# Antibody recognition of a Paraburkholderia surface-adhesin E family protein

Target (residues unprefixed): MFRKIGLAAALLGSLAIAHASNWQLIATPNSGDIEIDLSSVSRSGSLVKIWLRRVYPNGFNDGSFAKPVSIRQVRWIIDCQRRSVAQGEIVLYDMQHEILFQTRGAPNDFEDVTPDSTGEAIADRLCKQ

Starting Fv (heavy chain H:, light chain L:, each numbered sequentially): VH: EVQLVESGGGLVQPGGSLRLSCAASGYTFTNYAINWVRQAPGKGLEWVGWINIIYGRPTYAADFKRRFTFSLDTSKSTAYLQMNSLRAEDTAVYYCAKPYYPAFDFSYAMGVWGQGTLVTVSS VL: DIQMTQSPSSLSASVGDRVTITCSASQDIDGQLNWYQQKPGKAPKVLIYFADELASGVPSRFSGSGSGTDFTLTISSLQPEDFATYYCQQFRSKYWTFGQGTKVEIK

In silico complex, binder last:
Amino acid sequence: MFRKIGLAAALLGSLAIAHASNWQLIATPNSGDIEIDLSSVSRSGSLVKIWLRRVYPNGFNDGSFAKPVSIRQVRWIIDCQRRSVAQGEIVLYDMQHEILFQTRGAPNDFEDVTPDSTGEAIADRLCKQ
Amino acid sequence: EVQLVESGGGLVQPGGSLRLSCAASGYTFTNYAINWVRQAPGKGLEWVGWINIIYGRPTYAADFKRRFTFSLDTSKSTAYLQMNSLRAEDTAVYYCAKPYYPAFDFSYAMGVWGQGTLVTVSS
Amino acid sequence: DIQMTQSPSSLSASVGDRVTITCSASQDIDGQLNWYQQKPGKAPKVLIYFADELASGVPSRFSGSGSGTDFTLTISSLQPEDFATYYCQQFRSKYWTFGQGTKVEIK
């Protein structure tokens, strides 16, 4: 499961290490489950990057698209020293799990982590590593 | 500081046009949608629509689709609401608002609002 | 469009009272509802998003609940700063709509 077929599948024998997502449920609000992908964690200095998503089983009508959104995925960048978080890239999937939209966002807007929030829980978990 | 400041309101005659501005500061303008909401004197809130800068697509509430146009000047971190064919019932305070963005919320809730600008359509 | 009907349109209450405001949608909105507070002469402020998620900096005396078509905003012990007008807003459909508002006044 955690192996991806390298370029080569074969010939294929190139060095690509298989990476699979590792989505873990962290909260179950009425609006849908919130998950983090533990396999996507990337650390550099005081910064930790991770993919989060919210899952909409019945679809979420964004208004900007003709199709409902099944998954909204966002790359979080957490500054563990400052205890702040910024939003990076966003990916939206339709009900057939095809990409509706994807940004190339470069996050600049760090905001302090809100006490007693889901964001604080995520930051606490990841910044202790 | 995240701020939104509306301007451009004023007195205009029926059938006239007016352009409102929403100047944004304190955040990366192109990473957030901008909503427009209005409130007639003594009345409730009415959503006019939004322009999702991230998606590059405007959405207008049905009553405004033909008369109102959203646009952006990203070099000035400013959103615009062009209002045409104005009617007396368009008299309102007009707000711009951006999504509240704590940590992990994707609700598009209007978390940061400007102070509003008054448009009066009167003969 | 999804119509949002708030009840009551206004109410009078005393400091310390438990206040309950309801919001009914014309169809199921899958919990896609926000609550706003507006004081006279001020812009609205978000209190609750996704029916029950408290916005940052909002006191814990505010809570939201509900599902399907019926939603409730509760203020467990009304404070002087809570006298305001409250609006619900759905974002289930492409065209977002607000309720007509509930004015909470001093008794």

All structures and binding outcomes were computed, not measured.

## Round 1: L:G31L

With L:G31L, predicted binding improved over the starting design. Glycine in CDR-L1 had made no lasting contact, whereas leucine packed against N30, probably supplying missing surface. H:Y32 also gained packing and a hydrogen bond with E111, although H:T28 and L:D30 lost hydrogen bonds to D109 and N58, and L:D52 stopped packing against N30. This variant became the template.

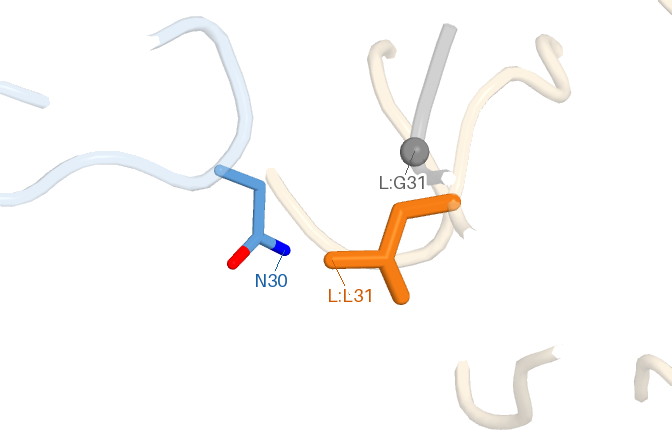
L:G31L beside N30, with the old side chain gray, the new one orange and target residues blue. In every panel, a dashed line is a polar contact in that particular model; some don't hold up in repeat predictions, and the text doesn't count them.

## Round 2: H:N31Y, H:R57Q, L:Q32D, L:E53Q

Recognition was predicted to deteriorate sharply with these mutations, and the template stayed. H:N31 had grazed Q87, D109 and E111, and L:Q32 had rested against F60. H:R57 had hydrogen-bonded to the S64 backbone, and L:E53 to that of N30 and S31. The variant could not be placed reliably, so its contacts were unknown.

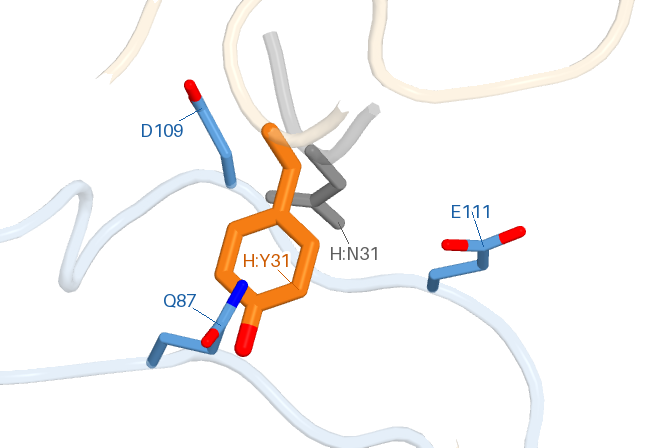
H:N31Y laid onto the template's pose, near Q87, D109 and E111.

## Round 3: L:L31Y

The calculation placed L:L31Y above the template, which it replaced. Tyrosine packed against N30 as leucine had, while L:R92 lost its backbone hydrogen bond to N61. A flat ring may have suited the asparagine amide better, but the contacts alone did not explain the gain.

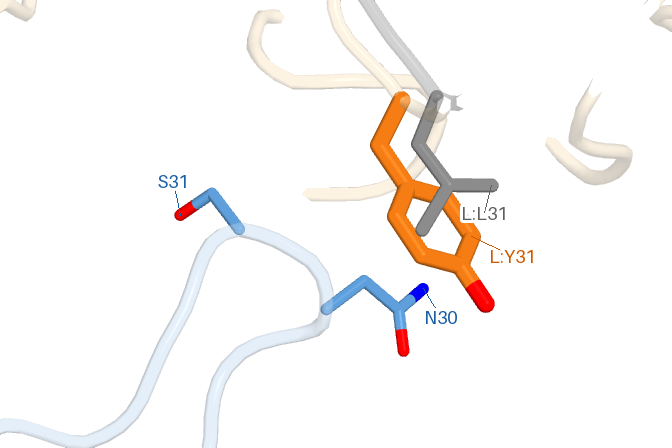
L:L31Y beside N30 and S31.

## Round 4: H:A103I, L:D52N, L:R92N, L:K94E

Modelled binding improved with this set, and all four mutations entered the template. In CDR-H3, H:I103 formed a backbone hydrogen bond to R72 where alanine had no stable contact, perhaps reflecting a better-seated loop. L:N52 kept the hydrogen bond to N30 without aspartate's charge. In CDR-L3, L:N92 gave up arginine's bond to the G59 backbone and only brushed N61, while L:E94 packed against G63 as lysine had. No single mutation could be credited.

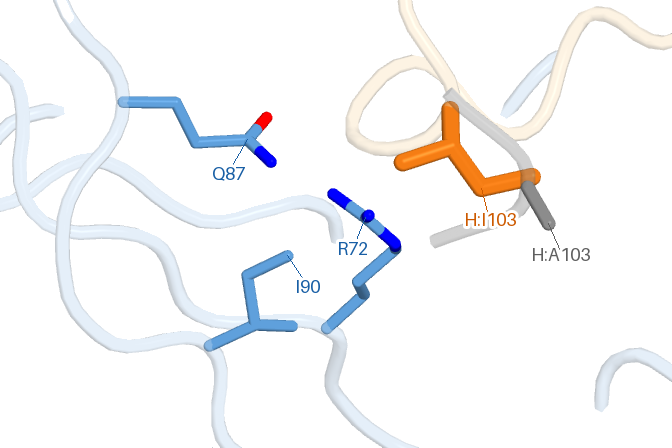
H:A103I near R72, Q87 and I90.

## Round 5: H:P58I

Recognition was expected to improve with H:P58I, which was carried forward. Neither residue at this CDR-H2 position made persistent contact with the target, but neighbouring H:R57 gained packing against S64 and F65. Removing proline's backbone constraint may have let the arginine settle onto that loop.

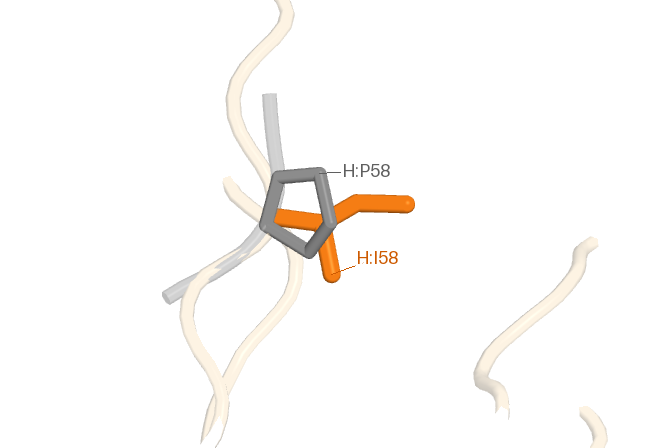
H:P58I, with no target residue close enough to draw.

## Round 6: H:F104T, H:D105Q, L:N92L, L:S93H

Prediction put this combination far below the template, and it was dropped. H:F104 had packed against the strand residues L52, R53, R54 and V74, with backbone hydrogen bonds to R54 and R72. The smaller threonine kept only the R72 bond and packed against I90. Neutral H:Q105 lost aspartate's salt bridge to R54 and hydrogen bond to T118, and L:L92 loosened the contact with N61.

The pose shifted, and H:R57 left F65. New contacts did not compensate: L:H93 bonded backbone to backbone with N61 and G63, H:R57 bonded to G63, and H:F106 reached Y56 and V69. The CDR-H3 losses were a plausible cause.

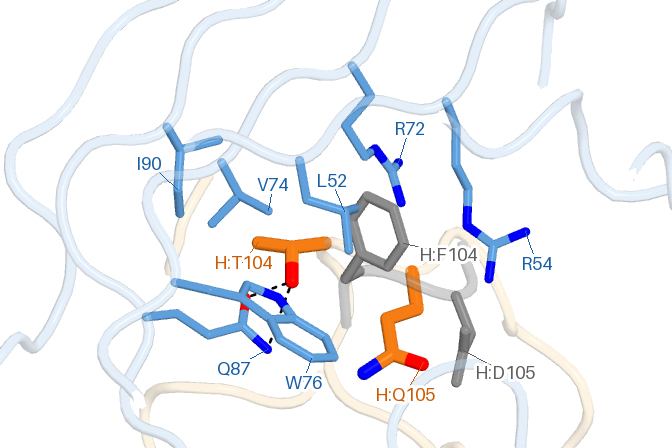
H:F104T and H:D105Q among L52, R54, R72, V74 and I90.

## Round 7: H:Y100S, H:Y108I, L:Y31P, L:E53D

Computed binding deteriorated with these mutations, leaving the template unchanged. H:S100 lost tyrosine's packing against T114. H:I108 still lay against F60 and D62 but had no hydroxyl to bond to D62, while L:P31 retained contact with N30. L:D53 lost glutamate's hydrogen bonds to N30 and S31, probably for lack of reach. New bonds from H:T28 to E111 and L:W96 to the D62 backbone did not offset the combined losses.

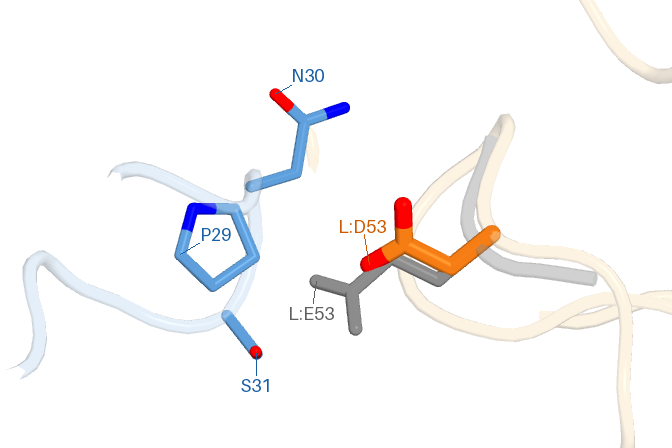
L:E53D beside P29, N30 and S31.

## Round 8: H:D105N

Recognition was predicted to weaken with H:D105N, so aspartate was retained. Asparagine lost both the salt bridge to R54 and the hydrogen bond to T118, merely skimming R54, R72 and W76. Since the two side chains are nearly identical in size, the negative charge appeared to be what mattered.

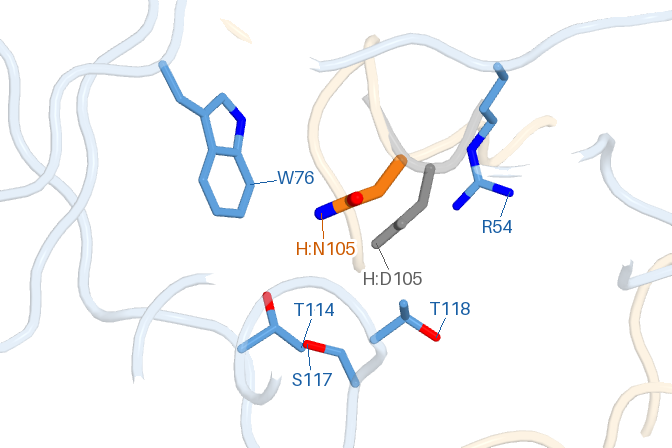
H:D105N near R54, W76 and T118.

## Round 9: H:I54R, H:R57K, H:Y101L, L:N52V

This variant fell far below the template in predicted binding and was discarded. H:I54 had lain loosely near I90, F101, T103 and N108, and H:R57 had engaged S64 and F65. H:Y101 had packed against T114 and S117 and bonded to the D116 backbone, while L:N52 had bonded to N30. Leucine and valine lack polar side chains for such bonds, but without a dependable pose the cause remained unresolved.

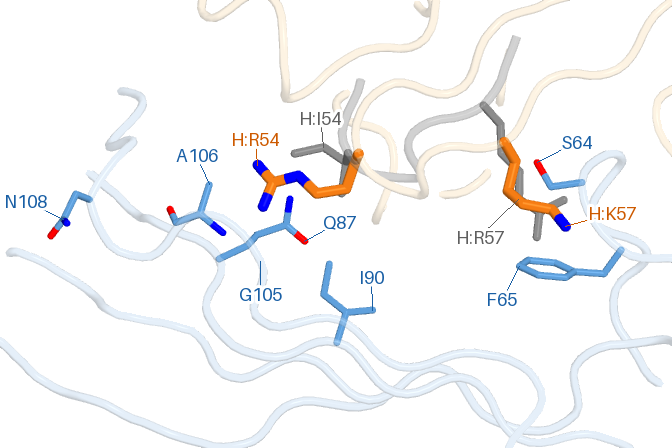
H:I54R and H:R57K near S64, F65, I90 and N108.

## Round 10: H:Y32N

Modelled binding declined with H:Y32N, and the template stood. Tyrosine in CDR-H1 had both packed against E111 and hydrogen-bonded to it. Asparagine, although polar, held no contact and was probably too short to span the gap.

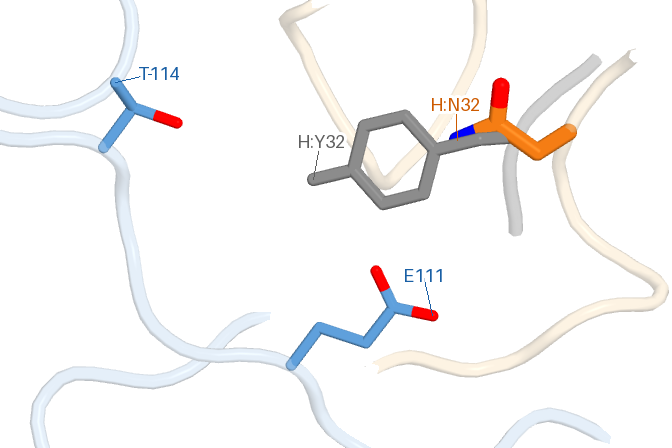
H:Y32N near E111 and T114.

## Round 11: H:I54L

Recognition was expected to suffer with H:I54L, which was not adopted. Leucine packed against F101, whereas isoleucine had only grazed it along with I90, T103 and N108. The contacts did not explain the decline, though isoleucine's β-branching may have suited the loop better.

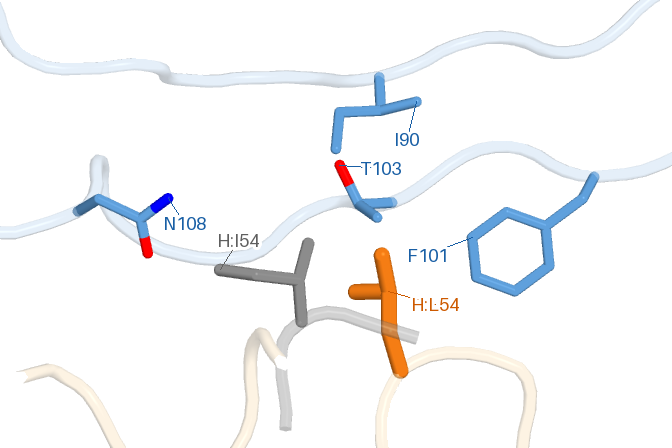
H:I54L near I90, F101, T103 and N108.

## Round 12: H:R57L

The calculation put H:R57L below the template, so arginine stayed. Leucine still packed against S64 but lost F65 and the hydrogen bond to the S64 backbone. The site seemed to favor a long side chain ending in a hydrogen-bond donor.

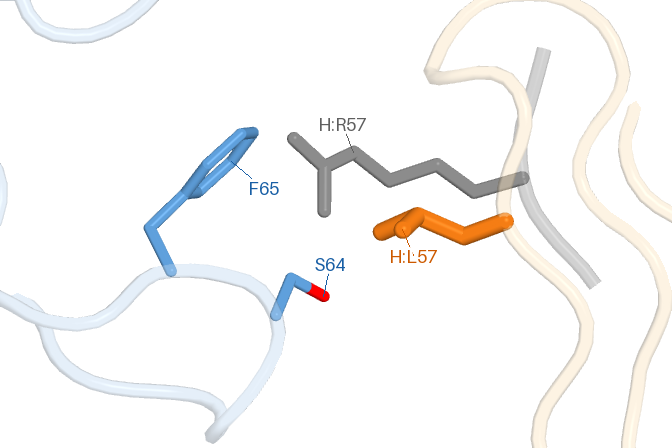
H:R57L beside S64 and F65.

## Round 13: H:I54T, H:R57I, L:Q32I, L:N52T

Predicted binding deteriorated greatly with this set, and none of it was kept. H:I57 packed against S64 and F65, and L:I32 against F60, but these nonpolar side chains lost the hydrogen bonds to the S64 and N61 backbone, respectively. H:T54 remained marginal near I90 and F101, and L:T52 preserved the bond to N30. Packing alone apparently could not replace the polar contacts, though no mutation was isolated.

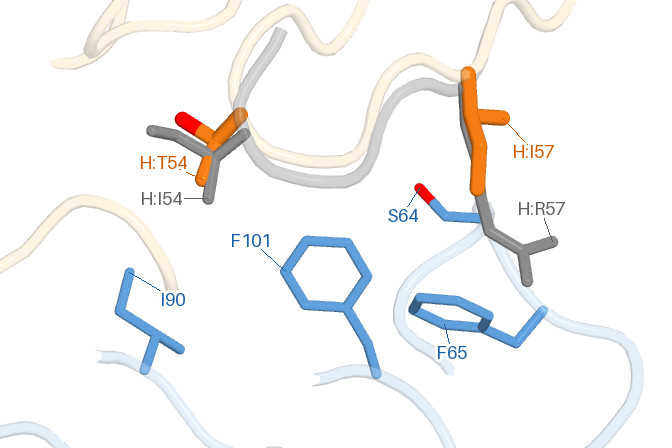
H:R57I and H:I54T near S64, F65, I90 and F101, with the template laid onto the new pose.

## Round 14: H:Y55M

Recognition was computed to worsen with H:Y55M, and tyrosine was retained. Methionine kept the packing against F65 and F101 but lost L92 and the hydrogen bond to R72. H:R57 also slipped off F65, while L:N92 gained a backbone bond to N61. Tyrosine probably fitted because it offered both a broad ring and a hydroxyl.

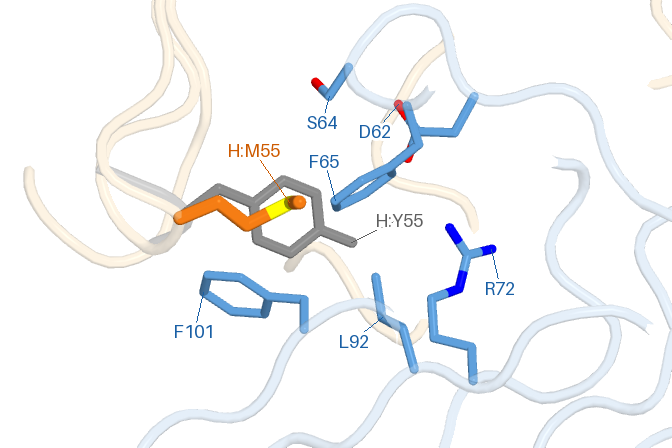
H:Y55M among F65, R72, L92 and F101.

## The final design and what the target favors

The best design was the template from round 5, carrying H:P58I, H:A103I, L:G31Y, L:D52N, L:R92N and L:K94E. Its interface was modelled with confidence, and its predicted binding was far better than at the start.

Final Fv: VH: EVQLVESGGGLVQPGGSLRLSCAASGYTFTNYAINWVRQAPGKGLEWVGWINIIYGRITYAADFKRRFTFSLDTSKSTAYLQMNSLRAEDTAVYYCAKPYYPIFDFSYAMGVWGQGTLVTVSS VL: DIQMTQSPSSLSASVGDRVTITCSASQDIDYQLNWYQQKPGKAPKVLIYFANELASGVPSRFSGSGSGTDFTLTISSLQPEDFATYYCQQFNSEYWTFGQGTKVEIK

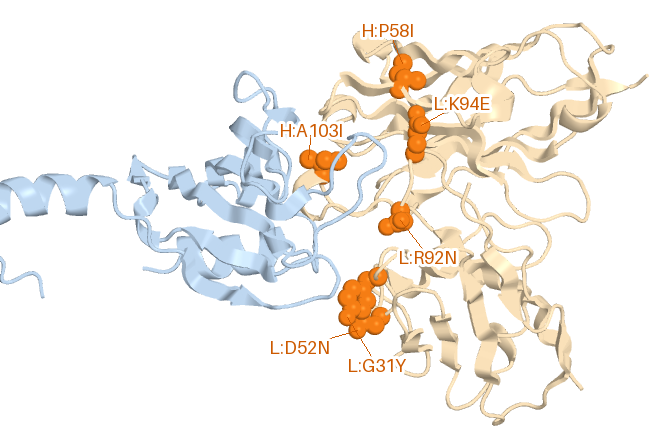
The final complex, with the target pale blue, the binder pale orange and side chains that differ from the start as orange spheres.

Single mutations gave the clearest guidance. The predictions favored a carboxylate at H:105 for R54, tyrosine at H:32 for E111, and tyrosine at H:55 for F65, L92, F101 and R72. They also preferred arginine at H:57 for the S64 loop, isoleucine over proline at H:58 and over leucine at H:54, and a large side chain at L:31 against N30, with tyrosine the best tried.

Combined mutations suggested, less firmly, keeping H:F104 on the strands around R54 and V74, H:Y100 and H:Y101 near T114, and H:Y108 against F60 and D62. The same held for the polar reach of L:Q32 toward N61 and L:E53 toward N30 and S31. Overall, the predictions argued against neutralizing H:D105, shortening side chains that reached a partner, or replacing those that both packed and hydrogen-bonded with purely hydrophobic ones.